Stepwise mutation of a nanobody against a bacterial ribonuclease P protein

The target is the ribonuclease P protein component from a Hydrogenedentes bacterium: MPGPQAFPRHERLTRKRDFETAFKSGRRSVGSAFICYVARRESQGRKFGFAVSRKVGTAVIRNRVKRYLREFFRTHRAQIDDDTHIVVVARPAAANAGYDQCVREMRRLLGEVEVMHG

The starting nanobody, numbered sequentially along its chain, is: QVQLVETGGGLVQAGGSLRLSCAASGRISSSDPMAWFRQAPGTEREFVALIIDEDFLYYADSVKGRFVISRDNDKNMAYLQMNSLKSEDTAIYYCGATVSKRSPSGRTVRSYFYWGQGTQVTVSS

A model of the two together, with the target as the first chain:
């Protein structure tokens, strides 16, 4: 393994700038299947990103989790505050979550950081 | 309350390397981001690097490929390995953390931002 002098070989799977600006103004909520990182970004609209690492499972499992998250955001977009950037990180337990579990947890996590209403 | 203390700054020749450390006193979760910023005289503080974990890290374009951020949650530490240093890297380097905690009611989460006092890095030509 490369030592501390080596640069990481992999690129991040999410848009890196979303974390740079979220650092000072962002919030995080943690659930069993997901972690949500959210930030307000005036005049930049709602934006969503998903990070589903290989630790979650096979490509089939990872793609299913991403599909669930996309469907959640598509159907709940109107309930999410405008000008909010959200990055969702899937934890290994997401591999075993069905869609209804995904929705319940996502609603709770976004409510905890006060960006979802209804 | 979290306090952050940076160490490892100093004088180094261009092309050299330096490793900065940031020790946190207080609770920082493995899911709370930590970051490095820097400020040169007469400029605004600028972002350098951010880490949550090995799958979630990123760098300012000016340092990408030369700097490596890392973190040791067991020791409550963050690090910045700086390689191939240039005179324009001269600055005070600050460690920062964004810590999220449940509100007293338990219904919501609040976030708190902490800075360290900084450590000087001077790159001589």
């Amino acid at each position: 393994m490369p030592g501390p002098q080596a640069f990481p070989r992999h690129e991040r799977l999410t848009r890196k700038r979303d974390f740079e600006t979220a650092f000072k103004s962002g919030r995080r909520s943690v659930g069993s299947a997901f972690i949500c990182y959210v930030a307000r970004r005036e005049s930049q609209g709602r934006k969503f990103g998903f990070a589903v690492s290989r630790k979650v499972g096979t490509a089939v499992i990872r793609n299913r989790v991403k599909r669930y998250l996309r469907e959640f955001f598509r159907t709940h977009r109107a309930q999410i505050d405008d000008d909010t950037h959200i990055v969702v990180v899937a934890r290994p337990a997401a591999a075993n979550a069905g869609y209804d579990q995904c929705v319940r947890e996502m609603r709770r996590l976004l409510g905890e950081v006060e960006v979802m209403h209804g | 309350q979290v306090q952050l203390v940076e160490t490892g700054g100093g004088l180094v020749q261009a092309g050299g390397s330096l490793r900065l450390s940031c020790a946190a006193s207080g609770r920082i979760s493995s899911s709370d981001p930590m970051a490095w910023f820097r400020q040169a005289p007469g400029t605004e503080r600028e972002f350098v690097a951010l880490i949550i974990d090995e799958d979630f890290l990123y760098y300012a374009d000016s340092v990408k490929g030369r700097f490596v951020i890392s973190r040791d949650n067991d020791k409550n530490m963050a690090y910045l390995q700086m390689n191939s240093l240039k005179s324009e890297d001269t600055a005070i380097y600050y460690c920062g953390a964004t810590v999220s905690k449940r509100s007293p009611s338990g219904r919501t989460v609040r976030s708190y931002f902490y800075w360290g006092q900084g450590t000087q890095v001077t790159v001589s030509s």

All structures and changes in binding described here are computational predictions, not laboratory measurements.

The first step pairs p.Thr98Asn with p.Thr108Pro in CDR3, and together they are predicted to strengthen the interaction. Like the threonine, Asn98 packs against target Phe23 and hydrogen-bonds to its backbone, but it also bonds to the backbone of target Ser25 and, through its own backbone, to target Arg28. Position 108 loses its packing against target Glu114, and the pose shifts. Neither mutation can be credited alone, and both pass into the parent, the design on which the next step builds.

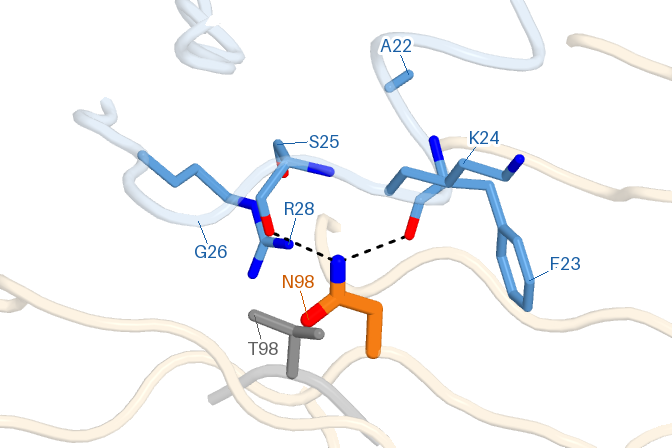
The p.Thr98Asn site, with the old side chain in gray, the new in orange, and target residues, including Phe23, Ser25 and Arg28, in blue. Only one of the repeated predictions is pictured each time, with dashes for its possible hydrogen bonds; a bond that most other predictions lack is treated as absent in the text.

For the p.Pro33Asn variant, in CDR1, predicted affinity declines sharply. Pro33 lies against the rings of target Phe23 and Tyr37, whereas asparagine offers only a hydrogen bond to the Phe23 backbone. Binder Ala35 and Phe37 also lose contact with that residue. A polar bond seems a poor exchange for a close nonpolar fit, and the proline stays.

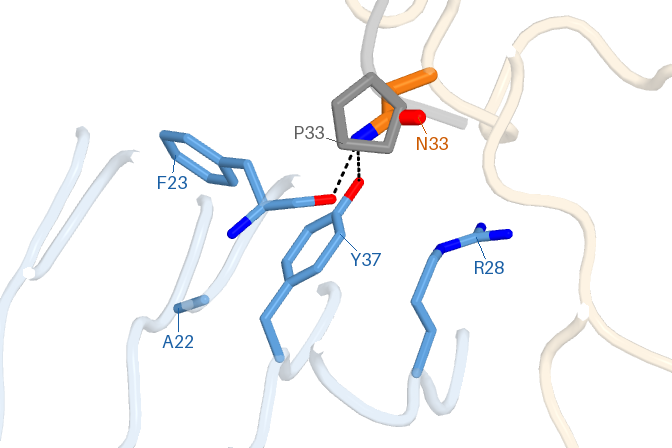
The p.Pro33Asn site with target Phe23 and Tyr37.

The p.Phe56Trp variant, in CDR2, is expected to show much weaker binding than the parent. Phe56 nestles among target Phe19, Ala51, Val52, Ser53 and Val89. With tryptophan no reliable complex emerges, so its contacts are unknown, but the larger ring may overfill this mostly hydrophobic site. Phe56 is retained.

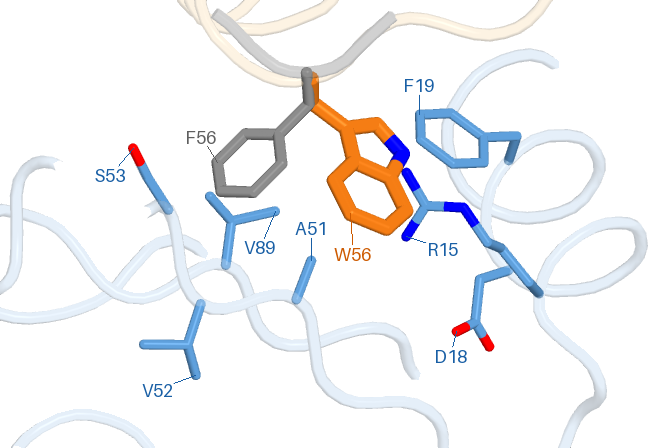
The p.Phe56Trp variant laid onto the parent's pose, with target Phe19, Ala51, Val52, Ser53 and Val89.

For p.Asn98Leu combined with p.Phe113Tyr, both in CDR3, the model expects binding to fall steeply. Again it cannot place the nanobody with confidence. Leucine lacks the amide that can bond to the backbone of target Phe23 and Ser25, while tyrosine adds a hydroxyl to a ring resting on target Phe23 and Lys24. Either could be responsible, and neither is kept.

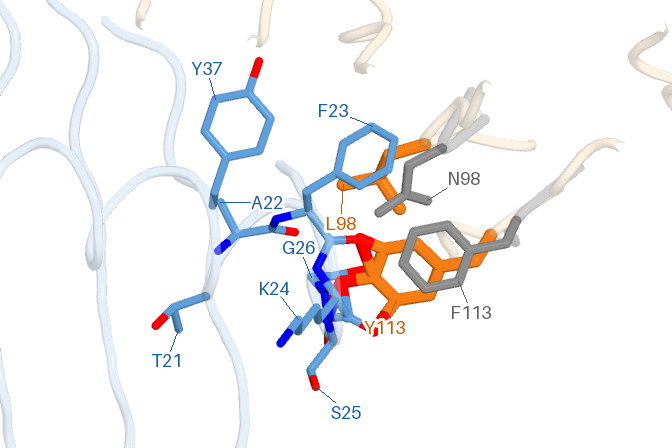
The p.Asn98Leu and p.Phe113Tyr sites with target Phe23, Lys24 and Ser25.

In CDR1, p.Ser31Thr is likely a setback for predicted binding. Threonine preserves both the packing against target Ile35 and the backbone hydrogen bond to target Tyr37, so local contacts do not explain the result. Farther away, binder Ile52 and Phe56 lose their hold on target Phe19, perhaps through a small change in seating. The parent keeps Ser31.

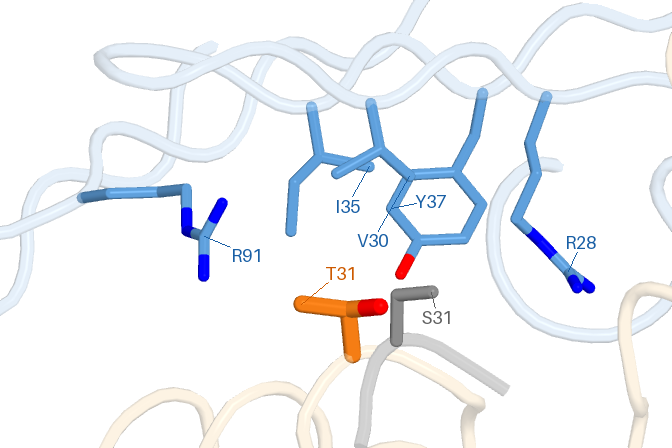
The p.Ser31Thr site with target Ile35 and Tyr37.

The main point about p.Ser111Asp, in CDR3, is that it strengthens the modelled interaction. Ser111 pairs backbone to backbone with target Gly26 and hydrogen-bonds to target Arg28. Aspartate keeps the pairing, forms a salt bridge with Arg28, hydrogen-bonds to target Ser25 and packs along the target from Ser25 to Arg27. A short acidic side chain appears well suited to this basic strand, and Asp111 joins the parent.

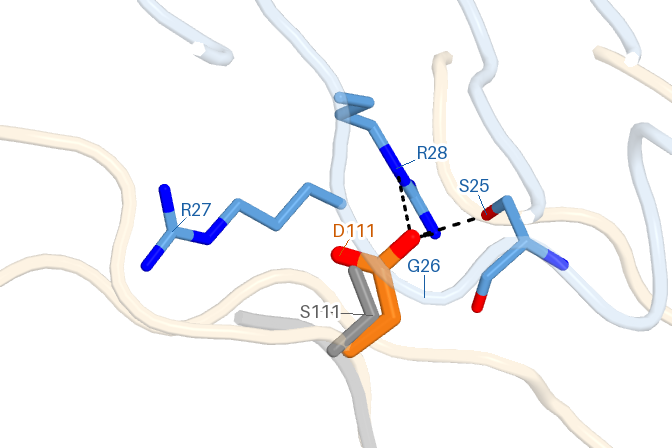
The p.Ser111Asp site with target Ser25, Gly26, Arg27 and Arg28.

For the p.Val99Ile variant, also in CDR3, computed affinity improves. Both side chains only graze target Arg28, and no new contact accounts for the gain. The extra carbon might help support the loop, although this is conjecture. Ile99 is carried forward.

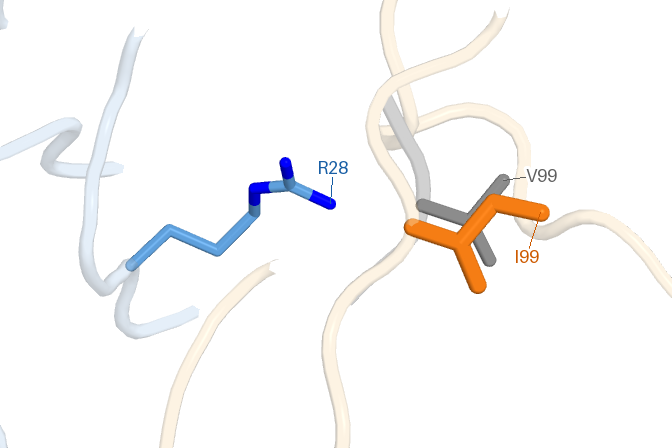
The p.Val99Ile site with target Arg28.

The p.Asp55Ser variant, in CDR2, is predicted to bind more weakly than the parent. Asp55 hydrogen-bonds to target Ser53 and lies against target Lys55. Serine still touches Lys55, but bonds to Ser53 through its backbone, and the adjacent binder Phe56 loses its packing on target Val52, Ser53 and Val89. The aspartate may help seat that ring, and it remains in place.

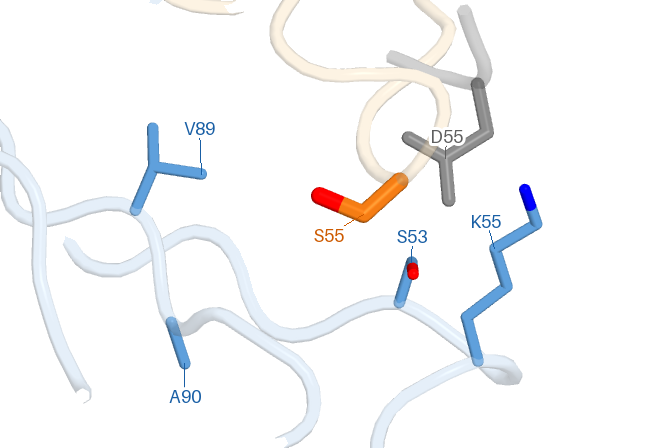
The p.Asp55Ser site with target Ser53 and Lys55.

For p.Pro33Ile, the model expects binding to drop substantially. No dependable pose is found to compare with the proline's packing on target Phe23 and Tyr37. Since isoleucine is nonpolar, hydrophobicity alone seems insufficient, and the proline's compact ring or its constraint on CDR1 probably matters. The parent is unchanged.

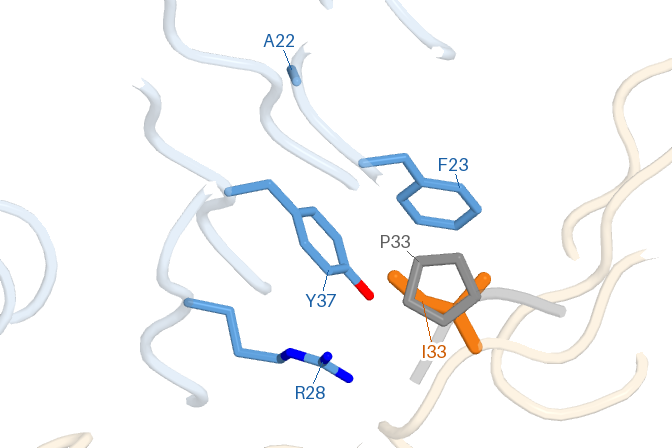
The p.Pro33Ile site with target Phe23 and Tyr37.

In CDR3, p.Ser100Asp is likely a loss in predicted affinity. Ser100 packs against target Arg28, but the aspartate instead forms a salt bridge with target Arg91 in a different pose. An added charge near a basic surface can thus find another partner without benefiting the interface as a whole. Ser100 stays.

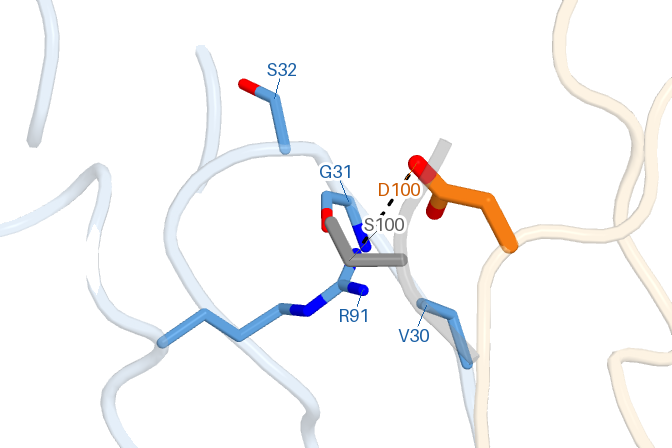
The p.Ser100Asp site, with the old binder laid onto the new pose, near target Val30 and Arg91.

The essential result for p.Tyr58Leu, in CDR2, is that it greatly weakens the predicted interaction. Tyr58 spans Lys16 and Phe19 on a target helix, whereas leucine touches only Phe19. The broad aromatic ring is probably needed to cover both, and the mutation is dropped.

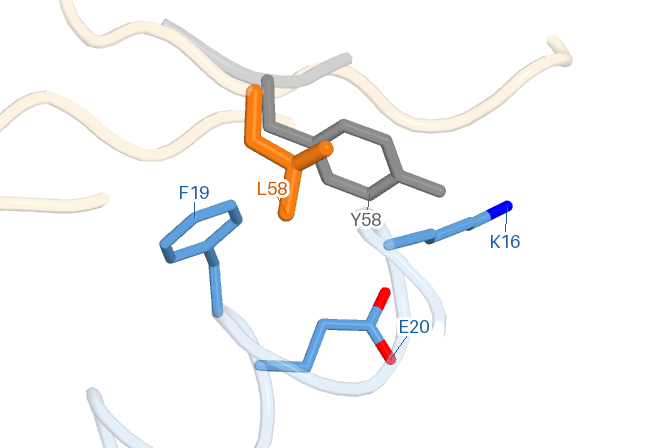
The p.Tyr58Leu site with target Lys16 and Phe19.

For the variant combining p.Ser100Asp and p.Phe113Trp, modelled affinity declines markedly. The pose shifts, leaving Asp100 at the fringe of target Arg28 and Val30. Trp113 trades the phenylalanine's packing on target Phe23 and Lys24 for a hydrogen bond to the Lys24 backbone, and binder Ala35 and Phe37 come away from Phe23. Because p.Ser100Asp alone costs less on the same parent, the tryptophan probably adds to the loss. Neither mutation is retained.

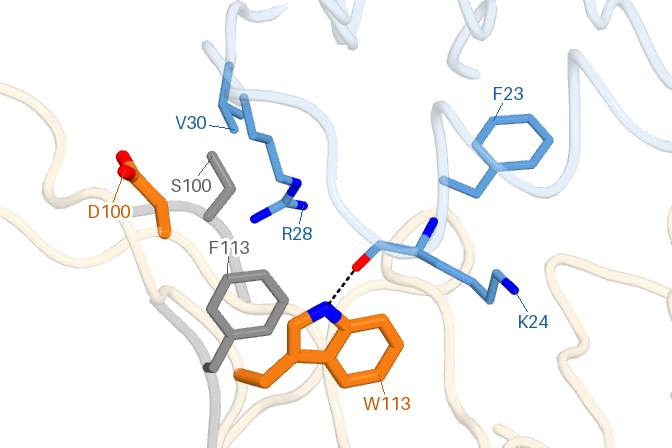
The p.Ser100Asp and p.Phe113Trp sites, with the old binder laid onto the new pose, near target Phe23, Lys24, Arg28 and Val30.

The p.Asp53Tyr variant, in CDR2, is expected to show stronger binding than the parent. Asp53 has no lasting contact with the target, whereas tyrosine packs against target Ile35, Ser53, Val89 and Arg91. Binder Phe56 gives up target Val89, but binder Ile52 reaches target Ala22 and binder Asp55 bonds to the backbone of target Arg54. The ring appears to cover a partly hydrophobic patch that the aspartate leaves unused. Tyr53 enters the parent.

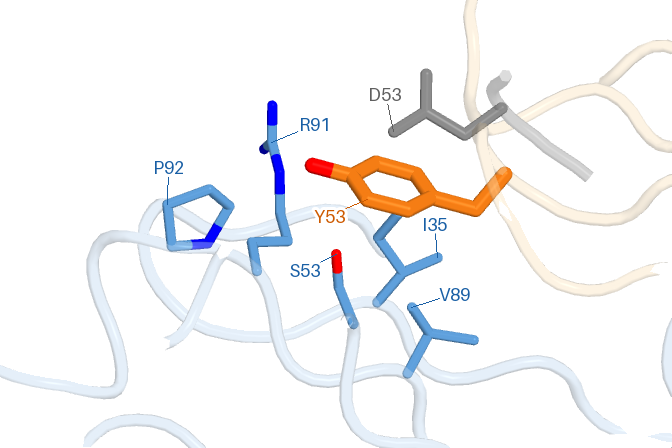
The p.Asp53Tyr site with target Ile35, Ser53, Val89 and Arg91.

For p.Tyr58Glu, the model expects binding to fall considerably. Glutamate gains a salt bridge with target Arg15 and still touches target Phe19, but loses target Lys16, while binder Ile52 leaves target Phe19 and Ala22. As with leucine, the missing ring is a plausible cause, and the new charge pair does not compensate. Tyr58 is kept.

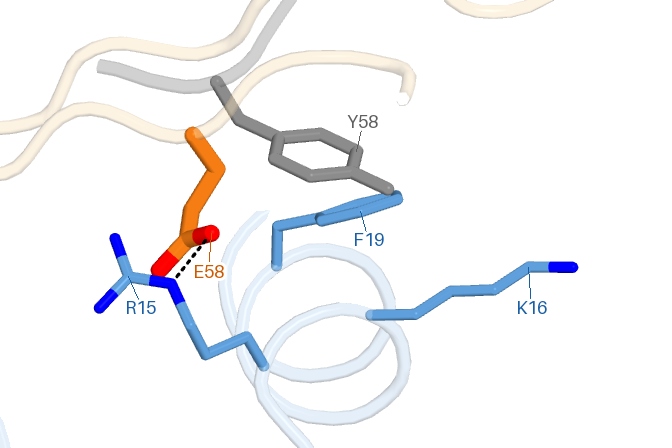
The p.Tyr58Glu site with target Arg15, Lys16 and Phe19.

The mutation p.Pro33Gln is likely a severe setback for computed affinity. Glutamine hydrogen-bonds to the target's Phe23 backbone and to its Tyr37, against which it also packs. However, the proline's packing on Phe23 is gone, the pose shifts, and binder Ser31 loses target Ile35 and Tyr37. Together with asparagine and isoleucine, this points to a need for the shape of proline, which is retained.

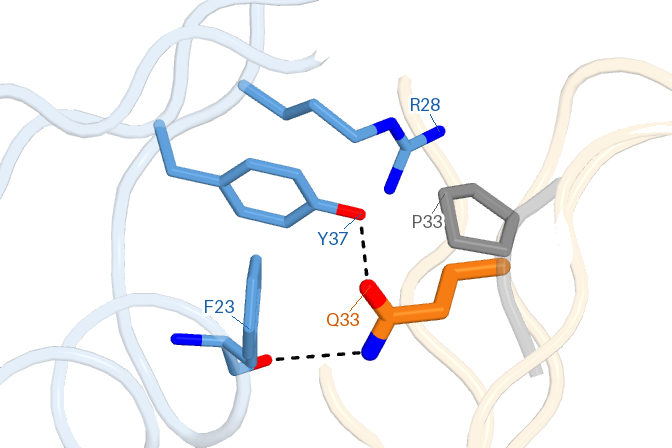
The p.Pro33Gln site, with the old binder laid onto the new pose, near target Phe23 and Tyr37.

What matters about p.Tyr53Arg is that it weakens the predicted interaction substantially. Arginine replaces the tyrosine's packing on target Ile35, Ser53, Val89 and Arg91 with a hydrogen bond to the backbone of target Ala90, and brings positive charge near Arg91. Since neither aspartate nor arginine packs here, the site seems to prefer an uncharged ring. Tyr53 remains.

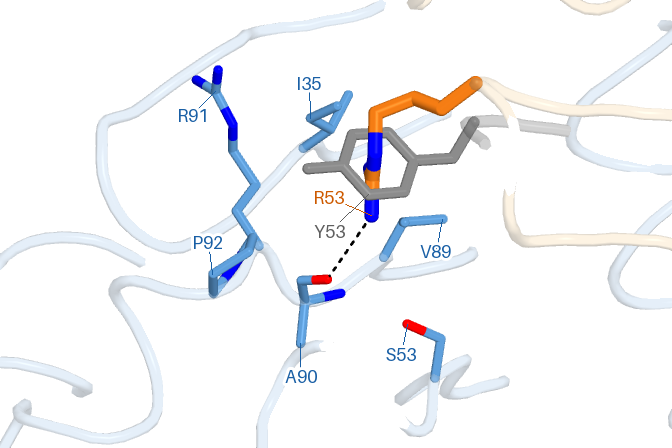
The p.Tyr53Arg site with target Ile35, Val89, Ala90 and Arg91.

The best design overall carries p.Asp53Tyr, p.Thr98Asn, p.Val99Ile, p.Thr108Pro and p.Ser111Asp. It is predicted to bind far better than the starting nanobody, through a confidently modelled interface, and its sequence is: QVQLVETGGGLVQAGGSLRLSCAASGRISSSDPMAWFRQAPGTEREFVALIIYEDFLYYADSVKGRFVISRDNDKNMAYLQMNSLKSEDTAIYYCGANISKRSPSGRPVRDYFYWGQGTQVTVSS

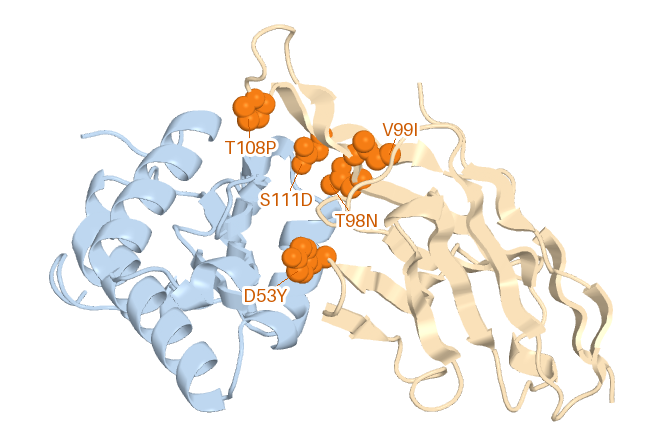
The final complex, with the target in pale blue, the binder in pale orange and the side chains that differ from the start as orange spheres.

The predictions favor a binder that closely covers the target's helical Phe19 and Phe23 and the neighboring strands. On the binder, this means proline at 33 against target Phe23 and Tyr37, phenylalanine at 56 between target Phe19 and Ala51 to Ser53, and tyrosine at 58 across target Lys16 and Phe19. Tyrosine at 53 extends the coverage to target Ile35, Val89 and Arg91, and phenylalanine at 113 rests on target Phe23 and Lys24. Short polar side chains are favored around this core: serine at 31 and 100, aspartate at 55 beside target Ser53, and aspartate at 111 beside target Ser25 and Arg28. Asn98 and Pro108 are supported only as a pair, and Ile99 without a clear structural reason.

The same predictions argue against replacing the binder's Pro33, enlarging its Phe56 and probably its Phe113, removing the ring at 53 or 58, or adding an acid at 100. On this target, a new hydrogen bond or salt bridge is favored where it preserves the existing packing, and disfavored where that packing is the price.